# Shaping a minibinder against a bacterial DUF4268 protein

A histidine stands out on one helix of the target, a bacterial DUF4268 domain-containing protein. Acidic side chains and an isoleucine lie to one side of it, and a patch of methionine, valine and leucines to the other. A 76-residue minibinder is modelled across this surface. Every structure and outcome here is computed, and none rests on a binding measurement.

Target sequence: MKDYAKVVIEKKGLSSLQESINIGKQVMEQKLAAYKKKIEKFEQARGMDTKTFTMLFNKGELGDNKEWIEWDHVANVANLLNRKIHDLENLKYEY

Starting binder sequence: SIEEHKAVVEELKAKTKEAVKNGDKAAAETTLAETQAQIKAIEDDPMSVFVEELDDMGYSLRVLVHTLKTALRKLN

In the starting model, the binder's third helix runs past that histidine, His73, and the target's Ile69. The loop before this helix sets the binder's Val49 and Phe50 on the hydrophobic patch. Each variant is built on the best design so far and compared with it.

## The third helix and the binder's body

The first variant puts tyrosine in place of the binder's Val63 and comes out about level in the prediction. Valine rests against the target's Ile69. Tyrosine keeps that contact and also reaches the target's Lys66, so there seems to be room for a ring but little reward for it. Valine stays.

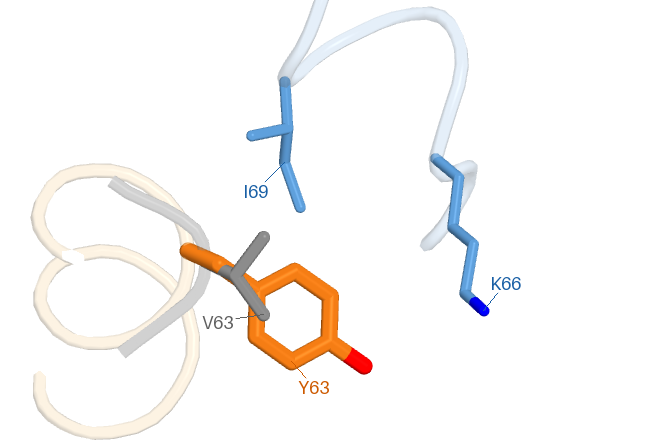
Tyrosine in place of binder Val63 beside target Lys66 and Ile69, with the old side chain gray, the new one orange and target residues blue. These views use one predicted model apiece and draw its polar contacts as dashes; the text follows the consensus of the predictions, so the two can differ.

Lysine in place of Thr30, in the binder's second helix, leaves predicted stability essentially unchanged. Neither residue makes a lasting contact with the target, so the added charge has no evident partner there. The swap is not kept.

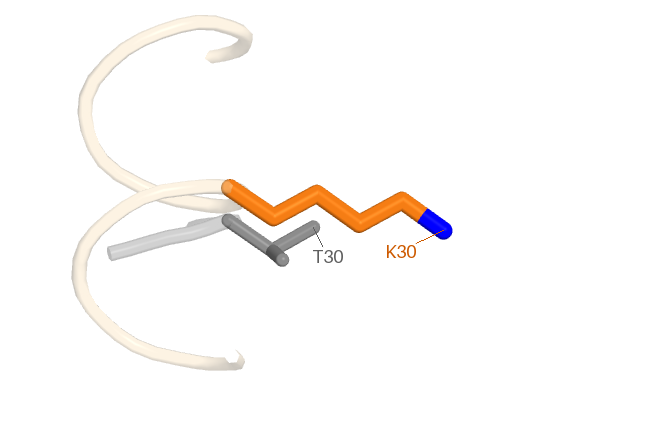
Lysine in place of binder Thr30, with no target residue near enough to draw.

Methionine in place of the binder's Arg62 is predicted to destabilize the complex severely. This third-helix arginine forms a salt bridge with the target's Asp72, hydrogen-bonds to His73 and lies against both His73 and Asn76. With methionine, the model cannot place the binder reliably. Methionine offers a long, flexible chain without the charged, hydrogen-bonding tip, which suggests that the tip helps anchor the helix. Arginine remains.

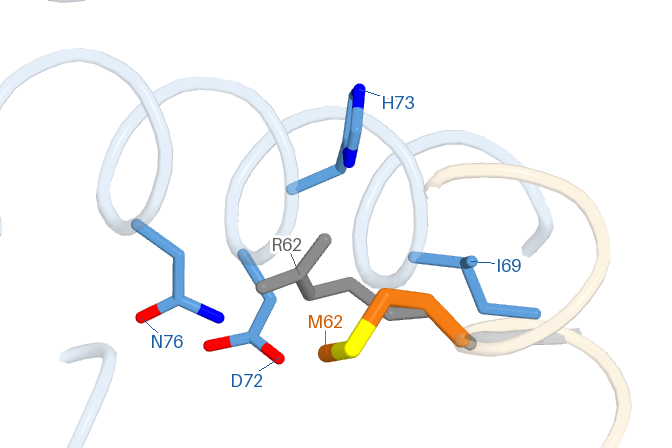
Methionine in place of binder Arg62, with target Ile69, Asp72, His73 and Asn76.

A variant with aspartate in place of the binder's Val63 and arginine in place of its His66 comes out far behind in the prediction. Aspartate trades valine's contact with the target's Ile69 for a salt bridge to Lys66. Arginine still leans on Ile69 and turns histidine's hydrogen bond with the target's Asp64 into a salt bridge, but it also brings positive charge close to the target's Lys66.

Repulsion, lost hydrophobic contact or both may be responsible, and the paired swaps cannot be separated. New salt bridges alone do not make a better interface, since charged groups must give up water to form them. Both swaps are dropped.

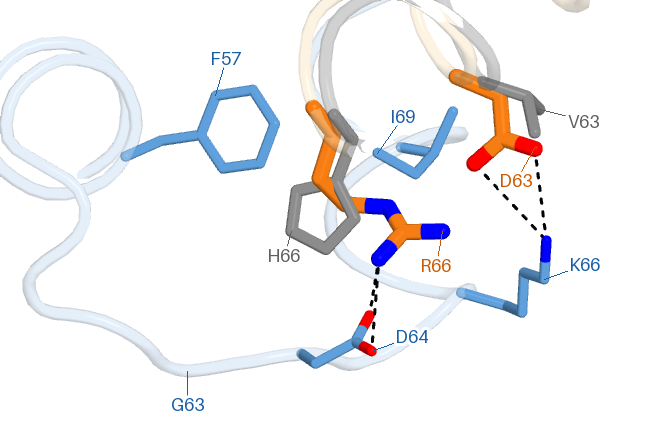
Arginine in place of binder His66 and aspartate in place of Val63, with target Phe57, Gly63, Asp64, Lys66 and Ile69.

With arginine in place of Glu52 and leucine in place of Val63, both on the binder's third helix, the prediction hardly moves. Position 52 has no steady hold on the target with either charge. Leucine meets the target's Ile69 as valine does, consistent with a spot that accepts several uncharged, largely nonpolar side chains. Neither swap is adopted.

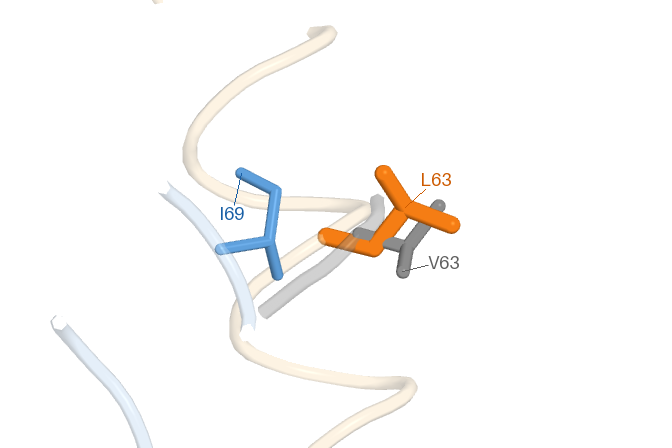
Leucine in place of binder Val63, next to target Ile69.

Phenylalanine in place of the binder's Tyr59 comes out even in the prediction. Both rings lie against the target's Ile69, Glu70 and His73. The swap removes only a hydroxyl, so the ring probably does most of the work at this third-helix position. Tyrosine is retained.

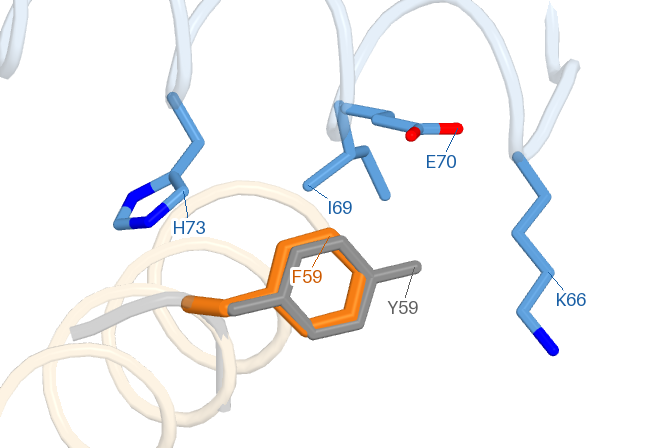
Phenylalanine in place of binder Tyr59, with target Lys66, Ile69, Glu70 and His73.

## The loop and the near end of the third helix

Aspartate in place of the binder's Phe50, together with methionine in place of its Glu52, is predicted to destabilize the complex. The loop phenylalanine covers the target's Gly24, Val27 and Met28, whereas aspartate only grazes Val27 and Lys31. Position 52 makes no steady contact before or after. Replacing a large ring with a short, charged group on a nonpolar surface is the likelier cause, though that swap is not tested alone. The variant is set aside.

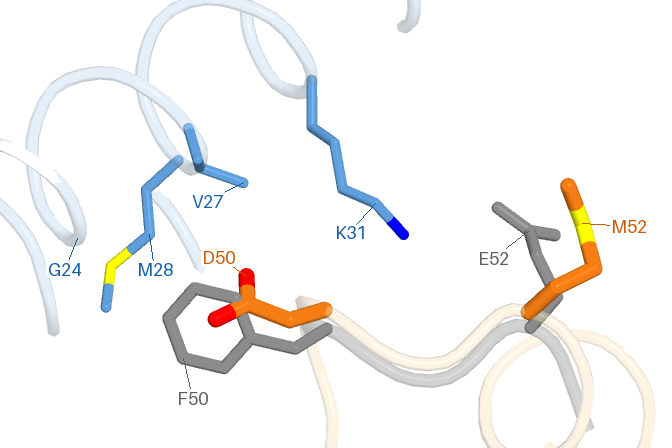
Aspartate in place of binder Phe50 and methionine in place of Glu52, with target Gly24, Val27, Met28 and Lys31.

Leucine in place of the binder's Gly58 comes out ahead in the prediction. The contacts do not explain this: both residues merely brush the target's His73, and a backbone hydrogen bond from the binder's Val49 to the target's Lys31 disappears. One possibility lies within the binder, because glycine is flexible and poor at holding a helix, while leucine favors one. This variant becomes the best design so far.

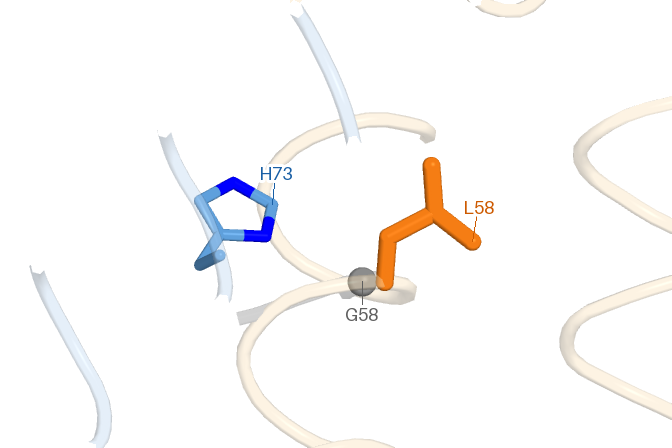
Leucine in place of binder Gly58, near target His73.

## The third helix beside the target's loop

Phenylalanine in place of the binder's His66, with aspartate in place of its Thr67, makes no clear difference to predicted stability. In the current model, histidine touches the target's Phe57 and Ile69 and hydrogen-bonds to Asp64 in a target loop. Phenylalanine lies against the same residues but cannot make that bond. Position 67 stays clear of the target, and elsewhere the binder's Glu43 loses a salt bridge to the target's Arg83. Gains and losses may cancel, and neither swap is carried forward.

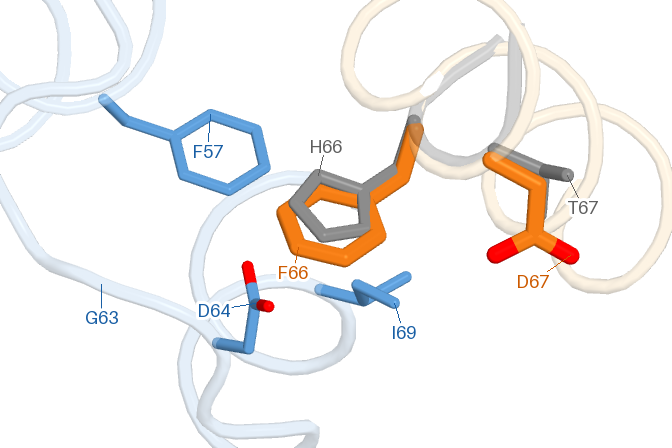
Phenylalanine in place of binder His66 and aspartate in place of Thr67, with target Phe57, Gly63, Asp64 and Ile69.

## Around the target's Tyr35 and His73

The next variant has lysine in place of the binder's Asp45 and glutamate in place of its Asp55, and it falls behind in the prediction. In the loop, Lys45 turns a glancing contact with the target's Lys84 into a backbone hydrogen bond. On the third helix, Glu55 keeps aspartate's hydrogen bonds to the target's Tyr35 and His73, adds a salt bridge to Lys31 and presses against His73 and Val77. The binder's Val49 also regains its backbone bond to Lys31.

The losses appear farther along the helix. The binder's Tyr59 leaves the target's Glu70, and its Arg62 loses both hydrogen bonding and packing with His73. The new contacts may come at the expense of more valuable ones, although neither swap can be singled out. Both are discarded.

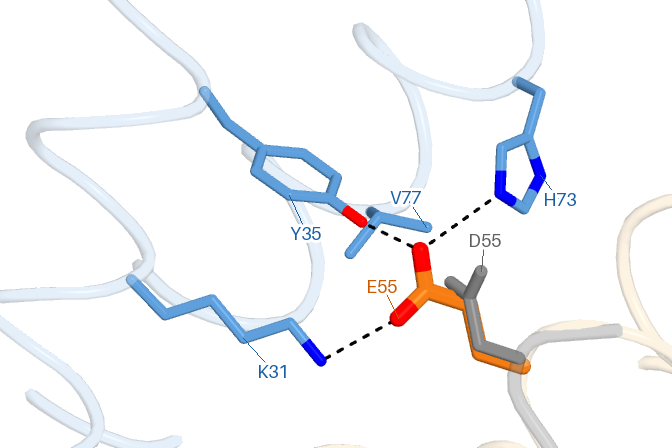
Glutamate in place of binder Asp55, with target Lys31, Tyr35, His73 and Val77.

Isoleucine in place of the binder's Asp55, along with aspartate in place of its Thr67, is predicted to stabilize the complex. Isoleucine gives up the hydrogen bonds to the target's Tyr35 and His73 and only lightly touches those residues and Val77. Position 67 again makes no lasting contact.

The contacts alone do not account for the gain. A plausible reading is that partly burying a carboxylate here costs more than its hydrogen bonds repay, a cost that isoleucine avoids. The result belongs to the pair, however, and both swaps join Leu58 in the best design so far.

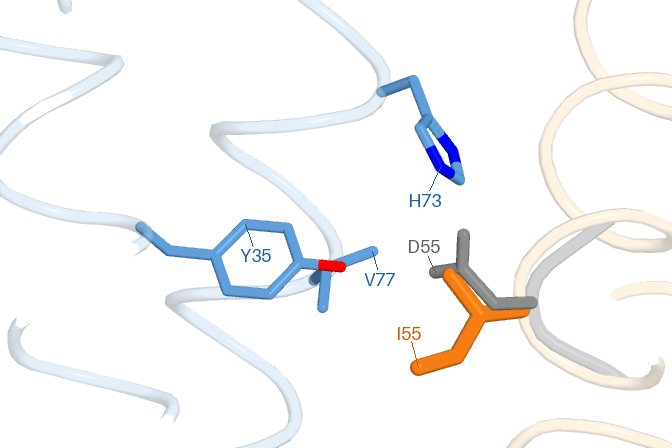
Isoleucine in place of binder Asp55, with target Tyr35, His73 and Val77.

## The target's loop and the binder's first helix

On this background, phenylalanine in place of the binder's His66 comes out neither ahead nor behind in the prediction. Here histidine bonds to the target's Asp64 and rests on Ile69, while phenylalanine packs against Phe57, Asp64 and Ile69. Broader ring contact appears to be a fair trade for the hydrogen bond. Histidine stays.

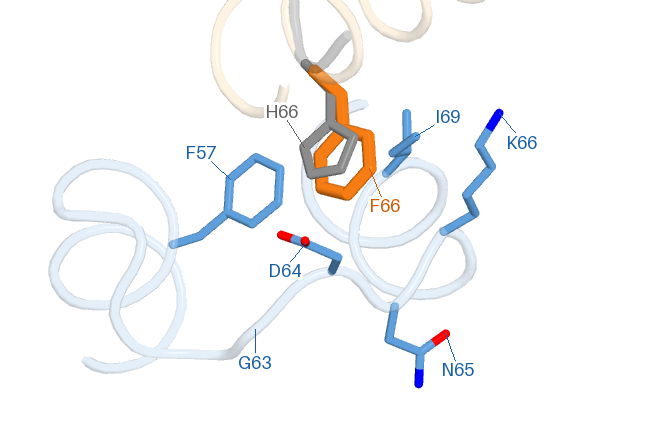
Phenylalanine in place of binder His66, with target Phe57, Gly63, Asp64, Asn65, Lys66 and Ile69.

Combining glutamate in place of the binder's Lys17 with phenylalanine in place of its His66 also yields a predicted tie. Position 17, on the first helix, has no steady target contact with either charge. Phenylalanine again exchanges the bond to the target's Asp64 for wider packing, this time extending to Lys66. Neither swap is kept.

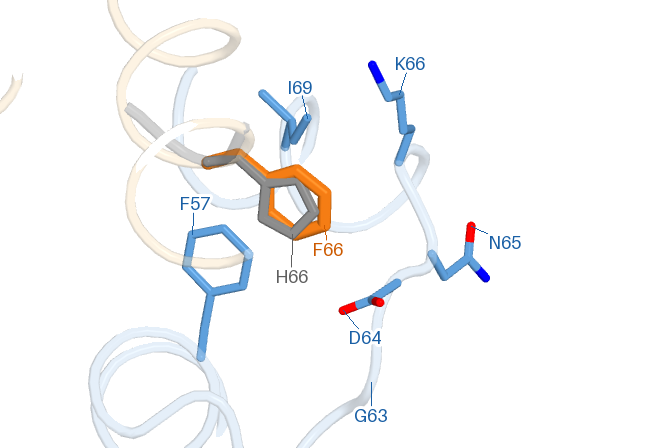
Phenylalanine in place of binder His66, shown among target Phe57, Gly63, Asp64, Asn65, Lys66 and Ile69.

Predicted stability stays much the same with alanine in place of the binder's Glu18. This first-helix position lies away from the target, so removing its charge alters no lasting contact. Glutamate remains.

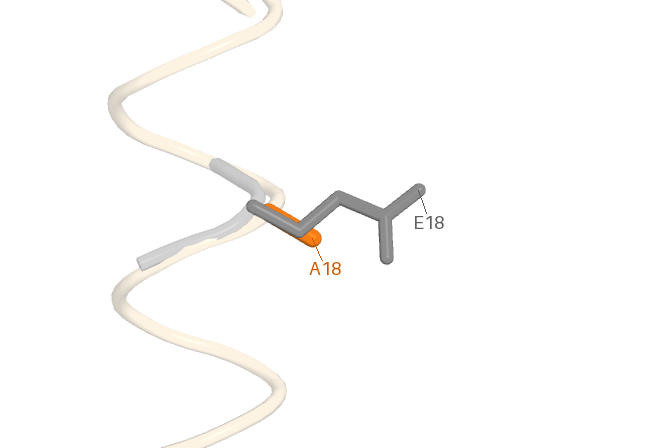
Alanine in place of binder Glu18, with no target residue close enough to appear.

## Facing the target's His73 and Val77

A variant carrying aspartate in place of the binder's Ile55 and phenylalanine in place of its Tyr59 comes out behind in the prediction. Aspartate restores the hydrogen bonds to the target's Tyr35 and His73. Phenylalanine keeps tyrosine's contacts and adds the target's Lys66, while the binder's Arg73 gains a hydrogen bond to the backbone of the target's Asn58.

Phenylalanine at 59 is neutral when tried alone on the starting design, so suspicion falls on the aspartate. That supports, without proving, the idea that this spot disfavors a carboxylate. Ile55 and Tyr59 stay.

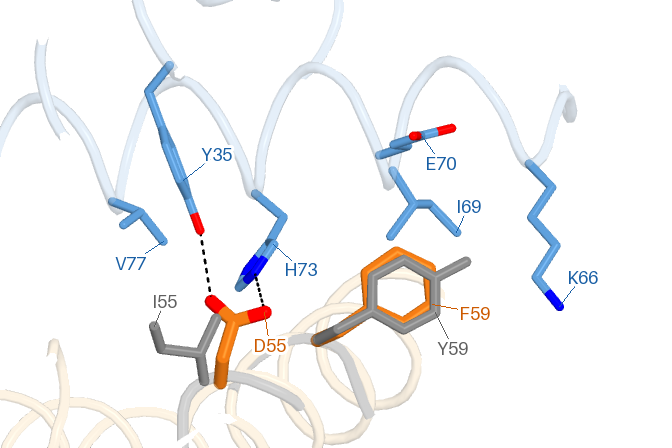
Phenylalanine in place of binder Tyr59 and aspartate in place of Ile55, with target Tyr35, Lys66, Ile69, Glu70, His73 and Val77.

Phenylalanine in place of the binder's Ile55 is predicted to destabilize the complex sharply. The ring packs against the target's Val77, but the light contacts with Tyr35 and His73 go, as does the hydrogen bond from the binder's Arg62 to His73. That bond is also lost in the variant carrying Glu55. A side chain that reaches too far from position 55 may therefore disturb the fit around the target's histidine, even if it is hydrophobic. Isoleucine is retained.

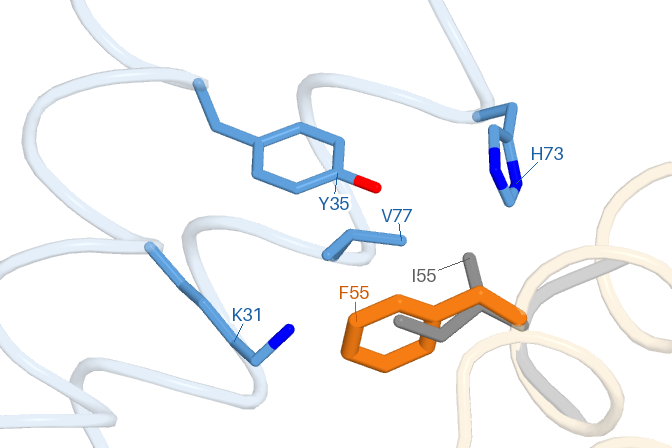
Phenylalanine in place of binder Ile55, with target Lys31, Tyr35, His73 and Val77.

## The interface as a whole

The best design overall carries isoleucine in place of Asp55, leucine in place of Gly58 and aspartate in place of Thr67. It comes out far ahead of the starting binder in the prediction, and its interface is modelled with confidence.

Final binder sequence: SIEEHKAVVEELKAKTKEAVKNGDKAAAETTLAETQAQIKAIEDDPMSVFVEELIDMLYSLRVLVHDLKTALRKLN

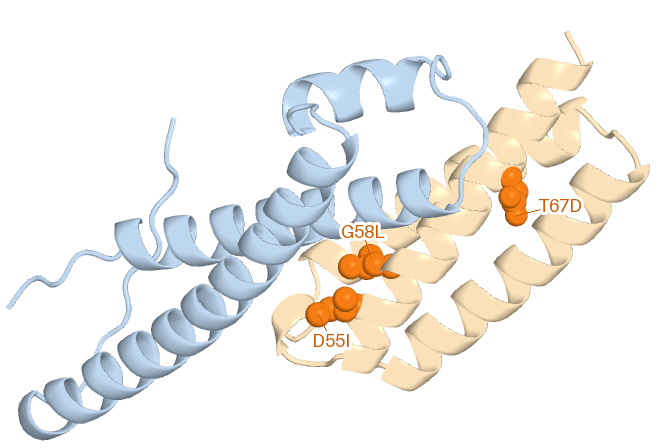
The final complex, with the target pale blue, the binder pale orange and side chains that differ from the start as orange spheres.

At the center of this site, the predictions favor arginine at binder position 62, hydrogen-bonded to the target's His73 and lying against Asn76. Its starting salt bridge to Asp72 is absent from the final model. An aromatic ring at binder position 59 covers the target's Ile69, Glu70 and His73. Histidine or phenylalanine serves at binder position 66, and valine, leucine or tyrosine at 63.

At the other end, the favored design keeps Val49 against the target's Met28, Leu80, Leu81 and Lys84, and Phe50 against Val27 and Met28. The binder's Glu43 touches the target's Leu80, pairs with Arg83 and makes a backbone hydrogen bond with Lys84, while its Glu52 pairs with the target's Lys31. Between the two ends, the predictions favor a compact hydrophobic side chain at binder position 55 and leucine over glycine at 58, although both touch the target only lightly.

The predictions argue against removing Arg62's charged tip or placing a bulky ring at binder position 55. Less directly, because the swaps come in pairs, they disfavor acids at 50 and 55 and the combination of Asp63 with Arg66. Overall, they favor a binder that covers the target's hydrophobic patch and preserves the fit around His73 over one that simply adds polar contacts.